Tuning a minibinder against a Lewinellaceae gamma-glutamylcyclotransferase

The surface this binder covered on its target, a gamma-glutamylcyclotransferase from Lewinellaceae, was mostly helical: a patch of methionines and aromatic rings, accompanied by arginine, glutamate and lysine side chains. The 63-residue starting design laid its third helix against that patch. All structures and binding outcomes here were computed, and none was measured.

Target sequence: MSRASEYLFVYGTLRSDIPSSMSKFLRRRATLVGKATVEGRLIDLGGYPGFIAGGGTTKGELYRINADQEAETWQMLDAYEGVSGLPSEEYRRIELEVRVGGGGKFHAQTYEYQLPAGNKPEIPHGDYPPFYRNNPDHRKFTGND

Starting binder: MDLDKKIAYEEALKRAEKKGKFKNFEELEKFLEEVAKKLGYDKIDLSKKEKREVFVLVQEKYQ

The predicted pose of the binder on its target:
Amino acid sequence: MSRASEYLFVYGTLRSDIPSSMSKFLRRRATLVGKATVEGRLIDLGGYPGFIAGGGTTKGELYRINADQEAETWQMLDAYEGVSGLPSEEYRRIELEVRVGGGGKFHAQTYEYQLPAGNKPEIPHGDYPPFYRNNPDHRKFTGND
Amino acid sequence: MDLDKKIAYEEALKRAEKKGKFKNFEELEKFLEEVAKKLGYDKIDLSKKEKREVFVLVQEKYQ
Repeated sequence: MSRASEYLFVYGTLRSDIPSSMSKFLRRRATLVGKATVEGRLIDLGGYPGFIAGGGTTKGELYRINADQEAETWQMLDAYEGVSGLPSEEYRRIELEVRVGGGGKFHAQTYEYQLPAGNKPEIPHGDYPPFYRNNPDHRKFTGND
Repeated sequence: MDLDKKIAYEEALKRAEKKGKFKNFEELEKFLEEVAKKLGYDKIDLSKKEKREVFVLVQEKYQ
């Protein structure tokens, strides 16, 4: 009886192999299920990525949020992503199907970029960590340059 | 000298220890502007997302 709100798909600065305080925060509040993919495009927002559902494949990770902390953890993640439900915000929470390595499918939530994407560059292969390691602006954003 | 993420976190934590958690993110933003003025920093060298990171980590650490 799993709910989408038990699971978080992460594609950017929250990924386990990005050395940031917020990726460490997530590991305290959730268990990494595994590497995962979703249908969508990953774009460069000039220091961190954005995800837009559909039209491609984005690589990431699926986390299961600790049940006893679920509501508080979502409140903190929303605060970090600047999500309060307004259409003028960069991100909104959405539900989507996530495929985990080994064939498992999950319903999960993620943060989708909701502003016009226009001329934003796509991140190669929908895979943020290799891009992050080669992009000083993104490393600076997480304090790792 | 700029107010960076490390300094922002240290100052925000000191304030939270004395006065309790920030009421909301806007209160933290105002606090960082006040610190920069009071302590003579040239500018706040944090993006909005970095300020949100500081907010979340301070709120988590303070009981």

Every mutation was made in the binder and judged against the current lead, meaning the best design up to that point.

1. Threonine in place of Glu53, with alanine in place of Val56, gave a large loss in predicted affinity. Glu53 had rested against the target's Met22 and Tyr80, while Val56 sat among those same residues plus Met76 and Ala79. The variant had no reliable bound arrangement. Shortening both side chains plausibly left this hydrophobic patch underfilled, though their effects could not be separated.

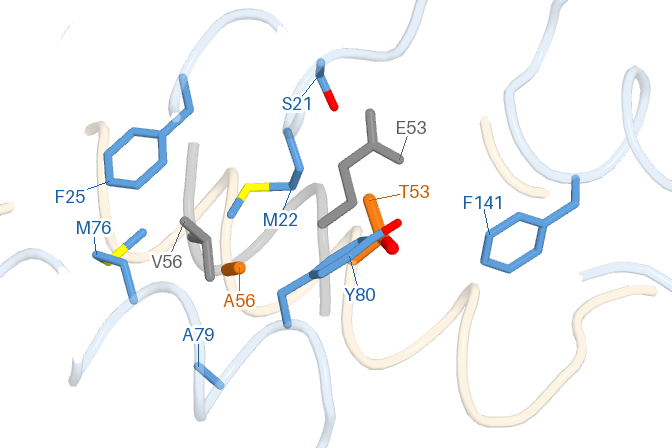
Threonine in place of Glu53 and alanine in place of Val56 near target Met22, Met76 and Tyr80, with old side chains gray, new ones orange and target residues blue. Only one of the repeated predictions is pictured each time, with dashes for its possible hydrogen bonds; the text goes by what most predictions agree on, which may be fewer bonds.

2. The variant with glutamine in place of Glu50 was predicted to bind more tightly. Glu50 had simply leaned on the target's Phe141; glutamine kept that contact and added a hydrogen bond to its backbone. An amide can donate a hydrogen bond where a carboxylate cannot, which probably explained the gain. This became the current lead.

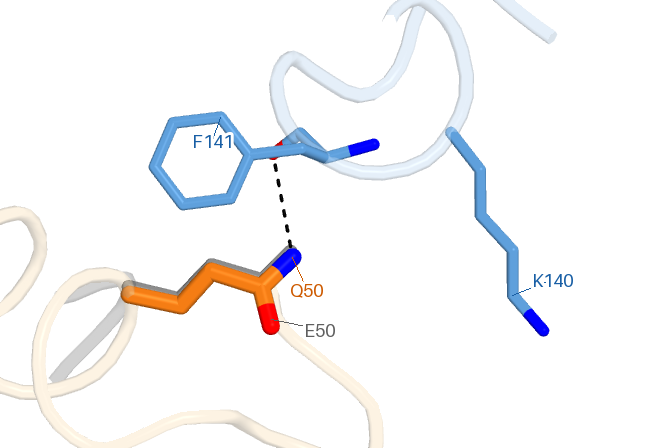
Glutamine in place of Glu50, beside target Lys140 and Phe141.

3. With methionine in place of Gln50, the expectation was much weaker binding. Methionine still touched target Phe141 but could not make the hydrogen bond. The binder's Lys5 and Arg52 also lost their bonds to the target backbone, and new contacts with target Ser21, Glu72 and Ala79 apparently did not compensate. Gln50 stayed.

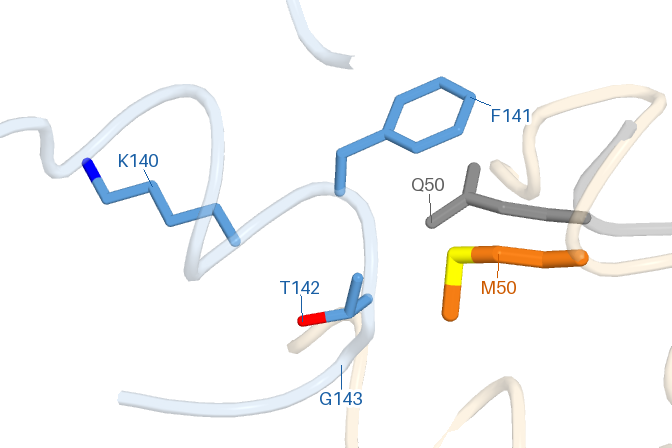
Methionine in place of Gln50, near target Lys140 through Gly143.

4. Given arginine in place of Lys5 and alanine in place of Leu57, the modelled hold loosened sharply. From helix 1, Lys5 had hydrogen-bonded to the backbone of target Phe141 and Thr142, while Leu57 on helix 3 covered target Ser21 and Met22. No dependable complex emerged. Lost leucine packing was one possible cause, but the arginine may have contributed too.

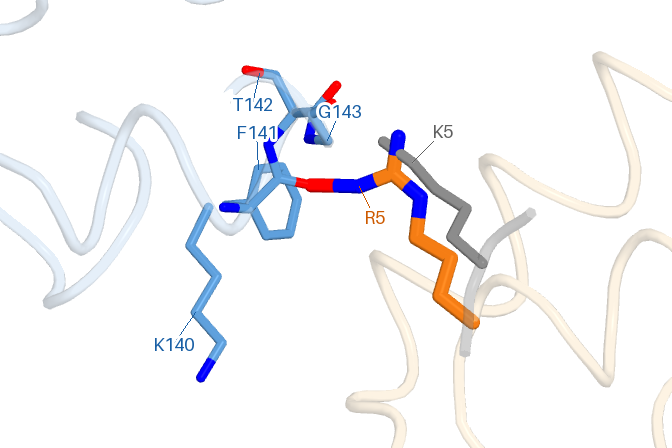
Arginine in place of Lys5, near target Phe141 and Thr142.

5. Isoleucine in place of Glu53 brought a large drop in predicted affinity. The glutamate had lain against target Met22 and Tyr80, and without it the binder could not be placed with confidence. Isoleucine, like the threonine of round 1, branches close to the backbone, so this spot may have needed a flexible, unbranched side chain, or the charge itself.

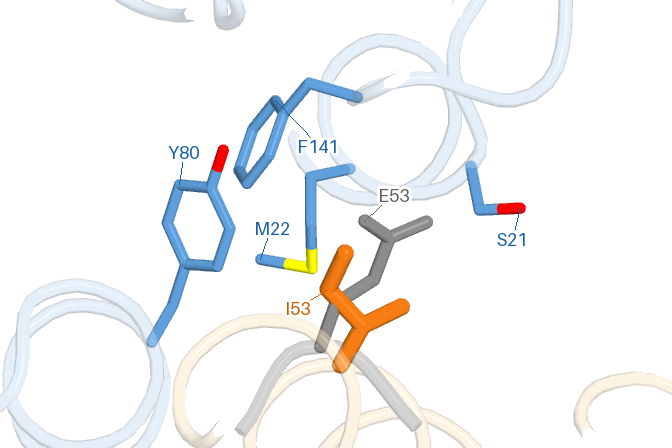
Isoleucine in place of Glu53, near target Ser21, Met22 and Tyr80.

6. The variant with leucine in place of Lys5 and valine in place of Ser47 was predicted to bind more tightly. Leu5 gave up the lysine's backbone hydrogen bonds and only grazed target Phe141 through Gly143. In the binder's loop, Val47 settled against target Phe141, which serine had hardly reached, and nearby Asp45 gained a salt bridge to target Lys140. Better cover of the aromatic residue and the new charge pair may have outweighed the lost bonds. Neither mutation could be credited alone, and both were carried forward.

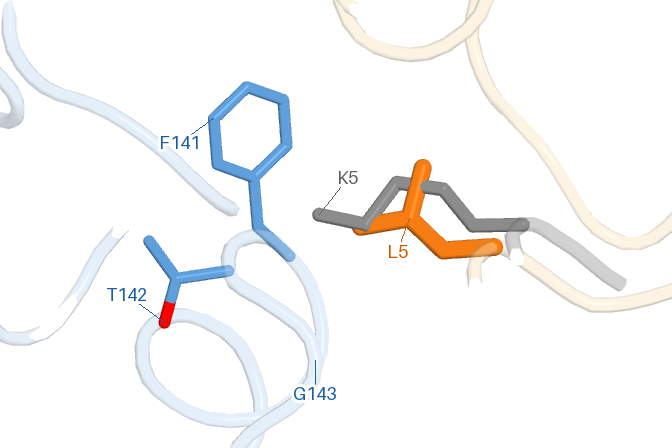
Leucine in place of Lys5, near target Phe141, Thr142 and Gly143.

7. With glutamate in place of Gln50 and tryptophan in place of Glu60, much weaker binding was expected. The first mutation removed the amide that bonded to target Phe141. The second removed a helix 3 carboxylate that paired with target Arg28 and Arg29 while lying against Phe25 and Met76. No convincing complex remained, and either loss could have mattered.

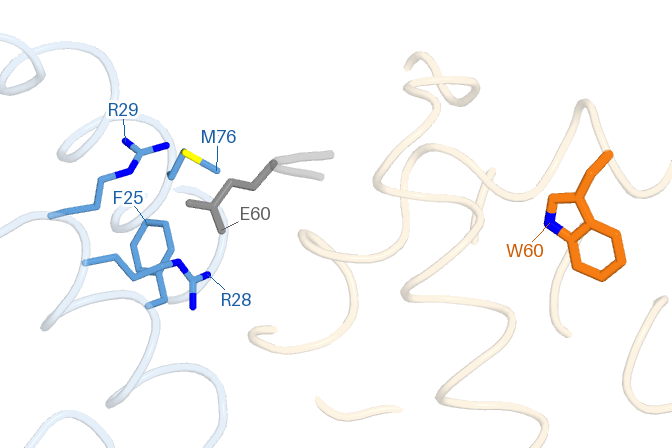
Tryptophan in place of Glu60, overlaid on the earlier pose, with target Phe25, Arg28, Arg29 and Met76.

8. Once the binder carried asparagine in place of Lys49 and aspartate in place of Glu60, its computed grip slackened greatly. Lys49, on helix 3, had stretched along target Tyr48, Tyr80 and Phe141 and formed a salt bridge with Glu81. Asparagine offered neither that length nor that charge, and aspartate shortened the reach toward the target's arginines. The variant found no trustworthy placement, so these explanations remained inferences.

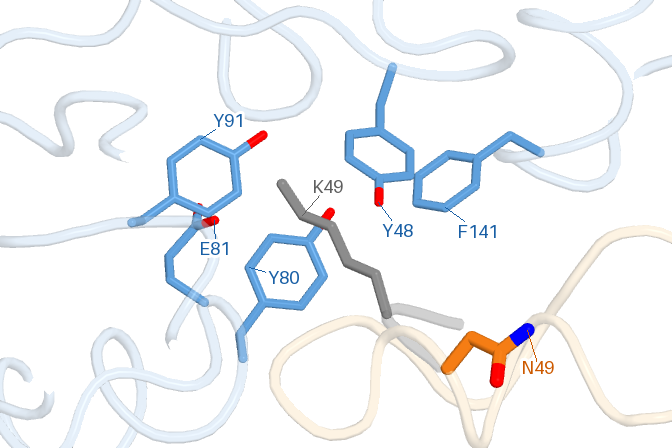
Asparagine in place of Lys49, overlaid on the earlier pose, with target Tyr48, Tyr80, Glu81 and Phe141.

9. Serine in place of Met1, with threonine in place of Ile7, gave a gain in predicted affinity. Neither the N-terminal residue nor position 7 in helix 1 touched the target consistently, before or after, so the contacts did not explain it. Both mutations joined the current lead.

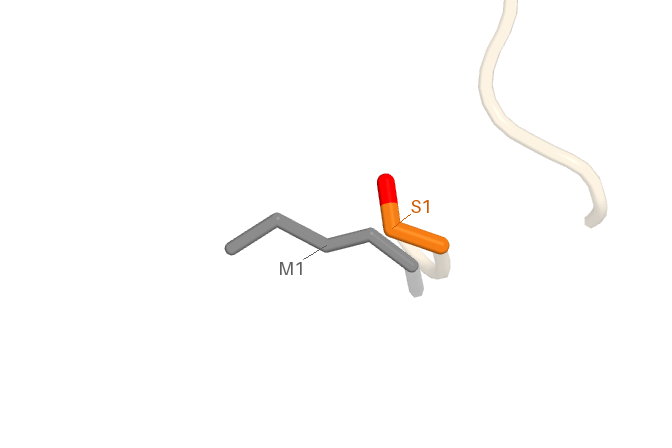
Serine in place of Met1, with no target residue close enough to draw.

10. The variant with leucine in place of Tyr9 and aspartate in place of Glu60 was predicted to bind far less tightly. Position 9, in helix 1, made no lasting contact either way. Asp60 kept the salt bridges to target Arg28 and Arg29 but lost touch with Met76. The binder shifted, and its Arg52 lost hydrogen bonds to the backbone of target Ala79 and Tyr80. Perhaps the shorter acid pulled the helix out of position.

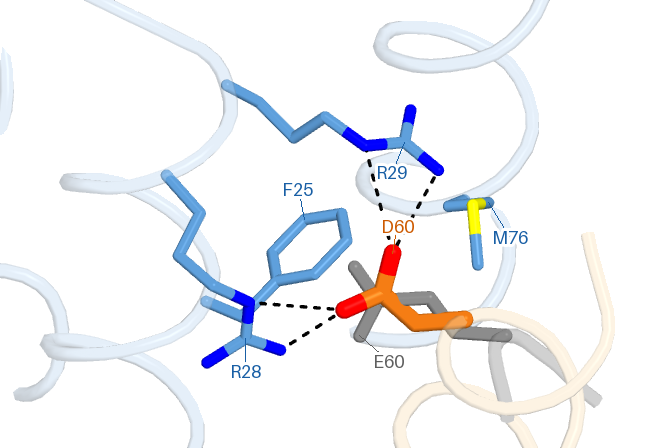
Aspartate in place of Glu60, with target Phe25, Arg28, Arg29 and Met76.

11. For glutamine in place of Asp45, the expectation was far weaker binding. This loop aspartate had paired with target Lys140, and a neutral amide could not preserve the salt bridge. The variant lacked a reliable bound position, suggesting that the charge pair was important.

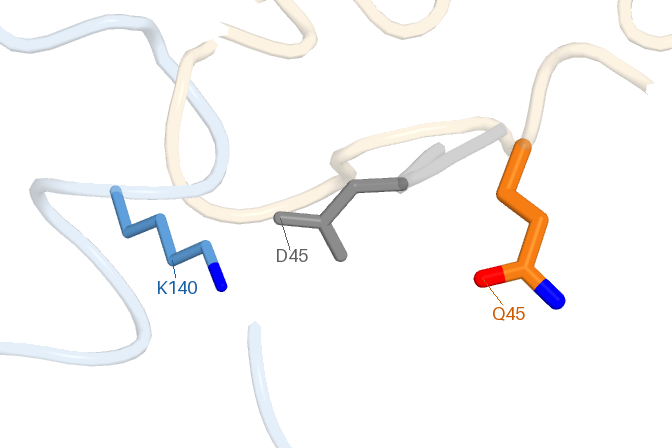
Glutamine in place of Asp45, overlaid on the earlier pose, with target Lys140.

12. With tryptophan in place of Leu5, the modelled hold loosened markedly. Leucine had brushed target Phe141 through Gly143, whereas tryptophan only skimmed target Ser21. The binder's Leu57 gained a contact with that serine, but Asp45 lost its salt bridge to target Lys140. The bulky ring may have disturbed this edge of the interface.

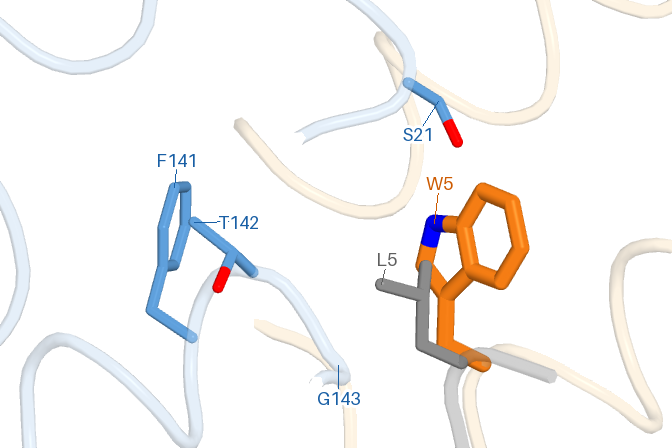
Tryptophan in place of Leu5, with target Ser21 and Phe141 through Gly143.

13. Tyrosine in place of Lys49, with methionine in place of Val56, produced a large loss in predicted affinity. Tyrosine could not replace the lysine's salt bridge to target Glu81, and methionine may have crowded the valine's niche among target Met22, Met76, Ala79 and Tyr80. There was no credible complex, and the blame could not be divided.

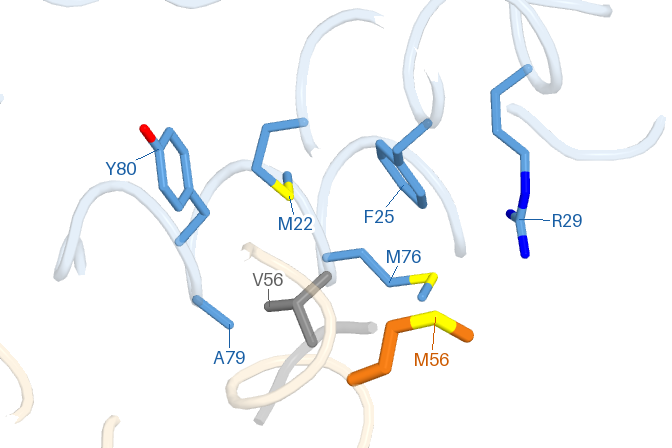
Methionine in place of Val56, overlaid on the earlier pose, with target Met22, Met76, Ala79 and Tyr80.

14. The variant with only leucine in place of Tyr9 was predicted to bind about as well as the current lead. Neither side chain engaged the target steadily, although the binder's Leu57 picked up a contact with target Ser21. The mutation was not kept, but its neutrality pointed to Asp60 as the likely problem in round 10.

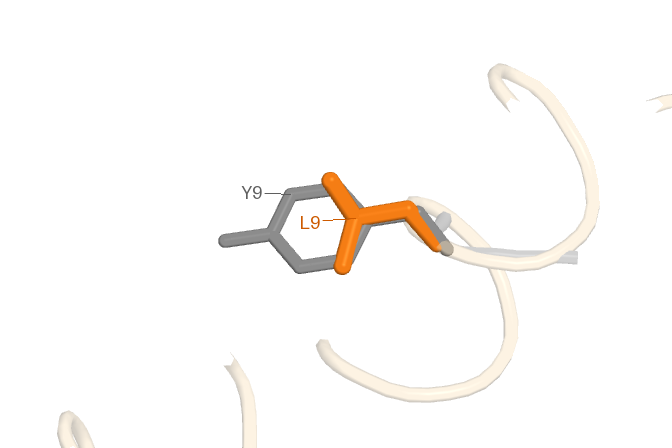
Leucine in place of Tyr9, with no target residue near enough to show.

15. With leucine in place of both Tyr9 and Val35, much weaker binding was expected. Val35, in helix 2, had made no regular contact, whereas Leu35 met target Ala79 with the binder in a different orientation. Since Leu9 alone had been tolerated, Leu35 was the likely cause, perhaps by altering how the binder's helices fitted together.

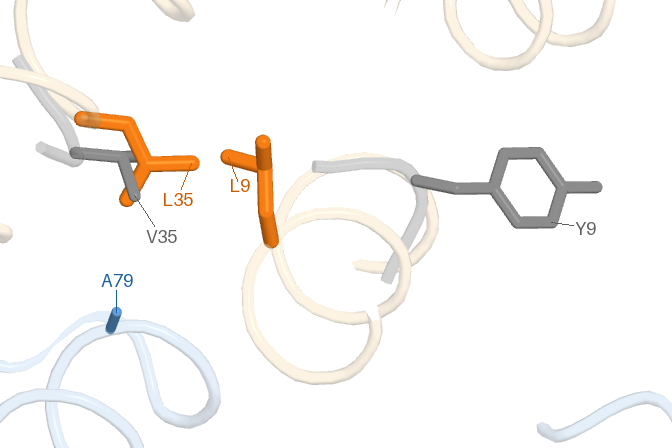
Leucine in place of both Val35 and Tyr9, with the old binder overlaid on the new pose beside target Ala79.

16. Given lysine in place of Glu29, the computed grip weakened drastically. This helix 2 glutamate had no persistent target contact, yet the variant could not be positioned reliably. The contacts offered no explanation, though reversing a charge might have upset the binder's own electrostatics.

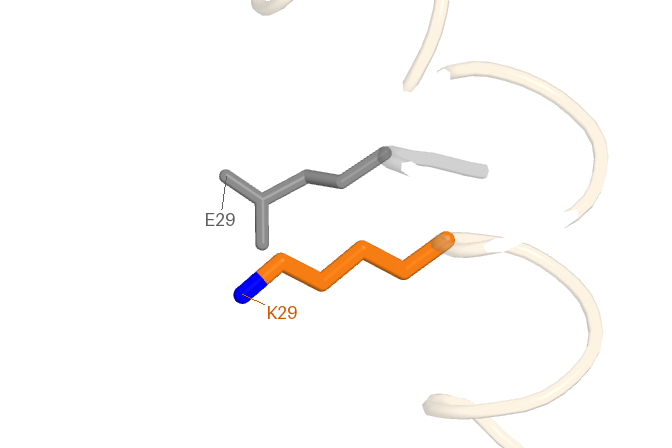
Lysine in place of Glu29, overlaid on the earlier pose, with no target residue close enough to draw.

17. Valine in place of Ile44, with aspartate in place of Glu60, gave a loss in predicted affinity. Loop position 44 made no steady contact in either form, and Asp60 retained the glutamate's partners, target Phe25, Met76, Arg28 and Arg29. The contacts therefore did not account for the loss, although every variant carrying Asp60 had fared worse than its parent.

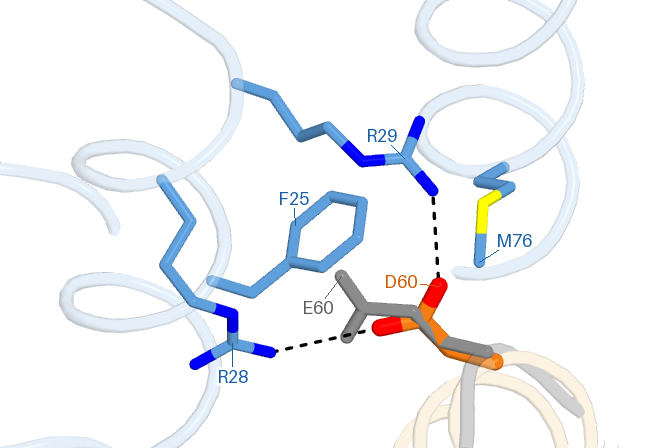
Aspartate in place of Glu60, beside target Phe25, Arg28, Arg29 and Met76.

The best design was the lead from round 9, which carried Ser1, Leu5, Thr7, Val47 and Gln50. Its interface was modelled with confidence, and it was predicted to bind far better than the starting design.

Final binder: SDLDLKTAYEEALKRAEKKGKFKNFEELEKFLEEVAKKLGYDKIDLVKKQKREVFVLVQEKYQ

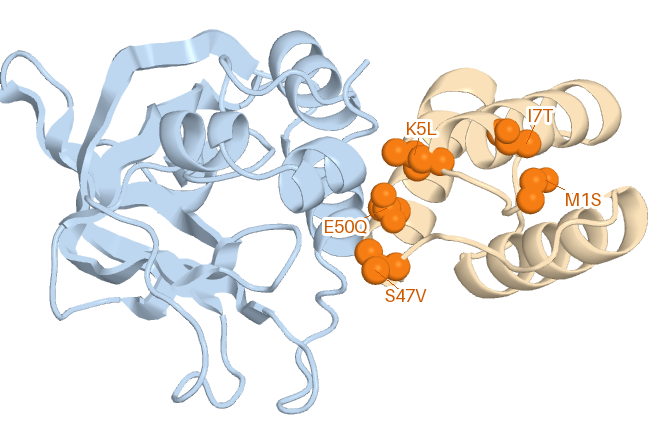
The whole final complex, with the target pale blue, the binder pale orange and the side chains that differ from the start as orange spheres.

For this target, the predictions favored an interface carried by helix 3 and the loop before it. In the middle, a compact hydrophobic Val56, alongside Leu57 and an unbranched Glu53, covered the patch around target Met22 and Tyr80, while the binder's Arg52 bonded to the backbone of target Ala79 and Tyr80. Target Phe141 was best served by a small hydrophobic residue at binder position 47 and a hydrogen-bonding amide at 50. Around these, the favored charges were Asp45 for target Lys140, a long positive Lys49 for target Glu81, and a full-length Glu60 for target Arg28 and Arg29.

The predictions argued against removing or shortening those charged side chains, putting a beta-branched residue at 53 or putting a bulky ring at 5. Resizing Val56 also looked unfavorable, though it was only tried alongside other mutations. Helix 2 called for caution as well, since mutations at 29 and 35 accompanied large predicted losses from outside the original interface.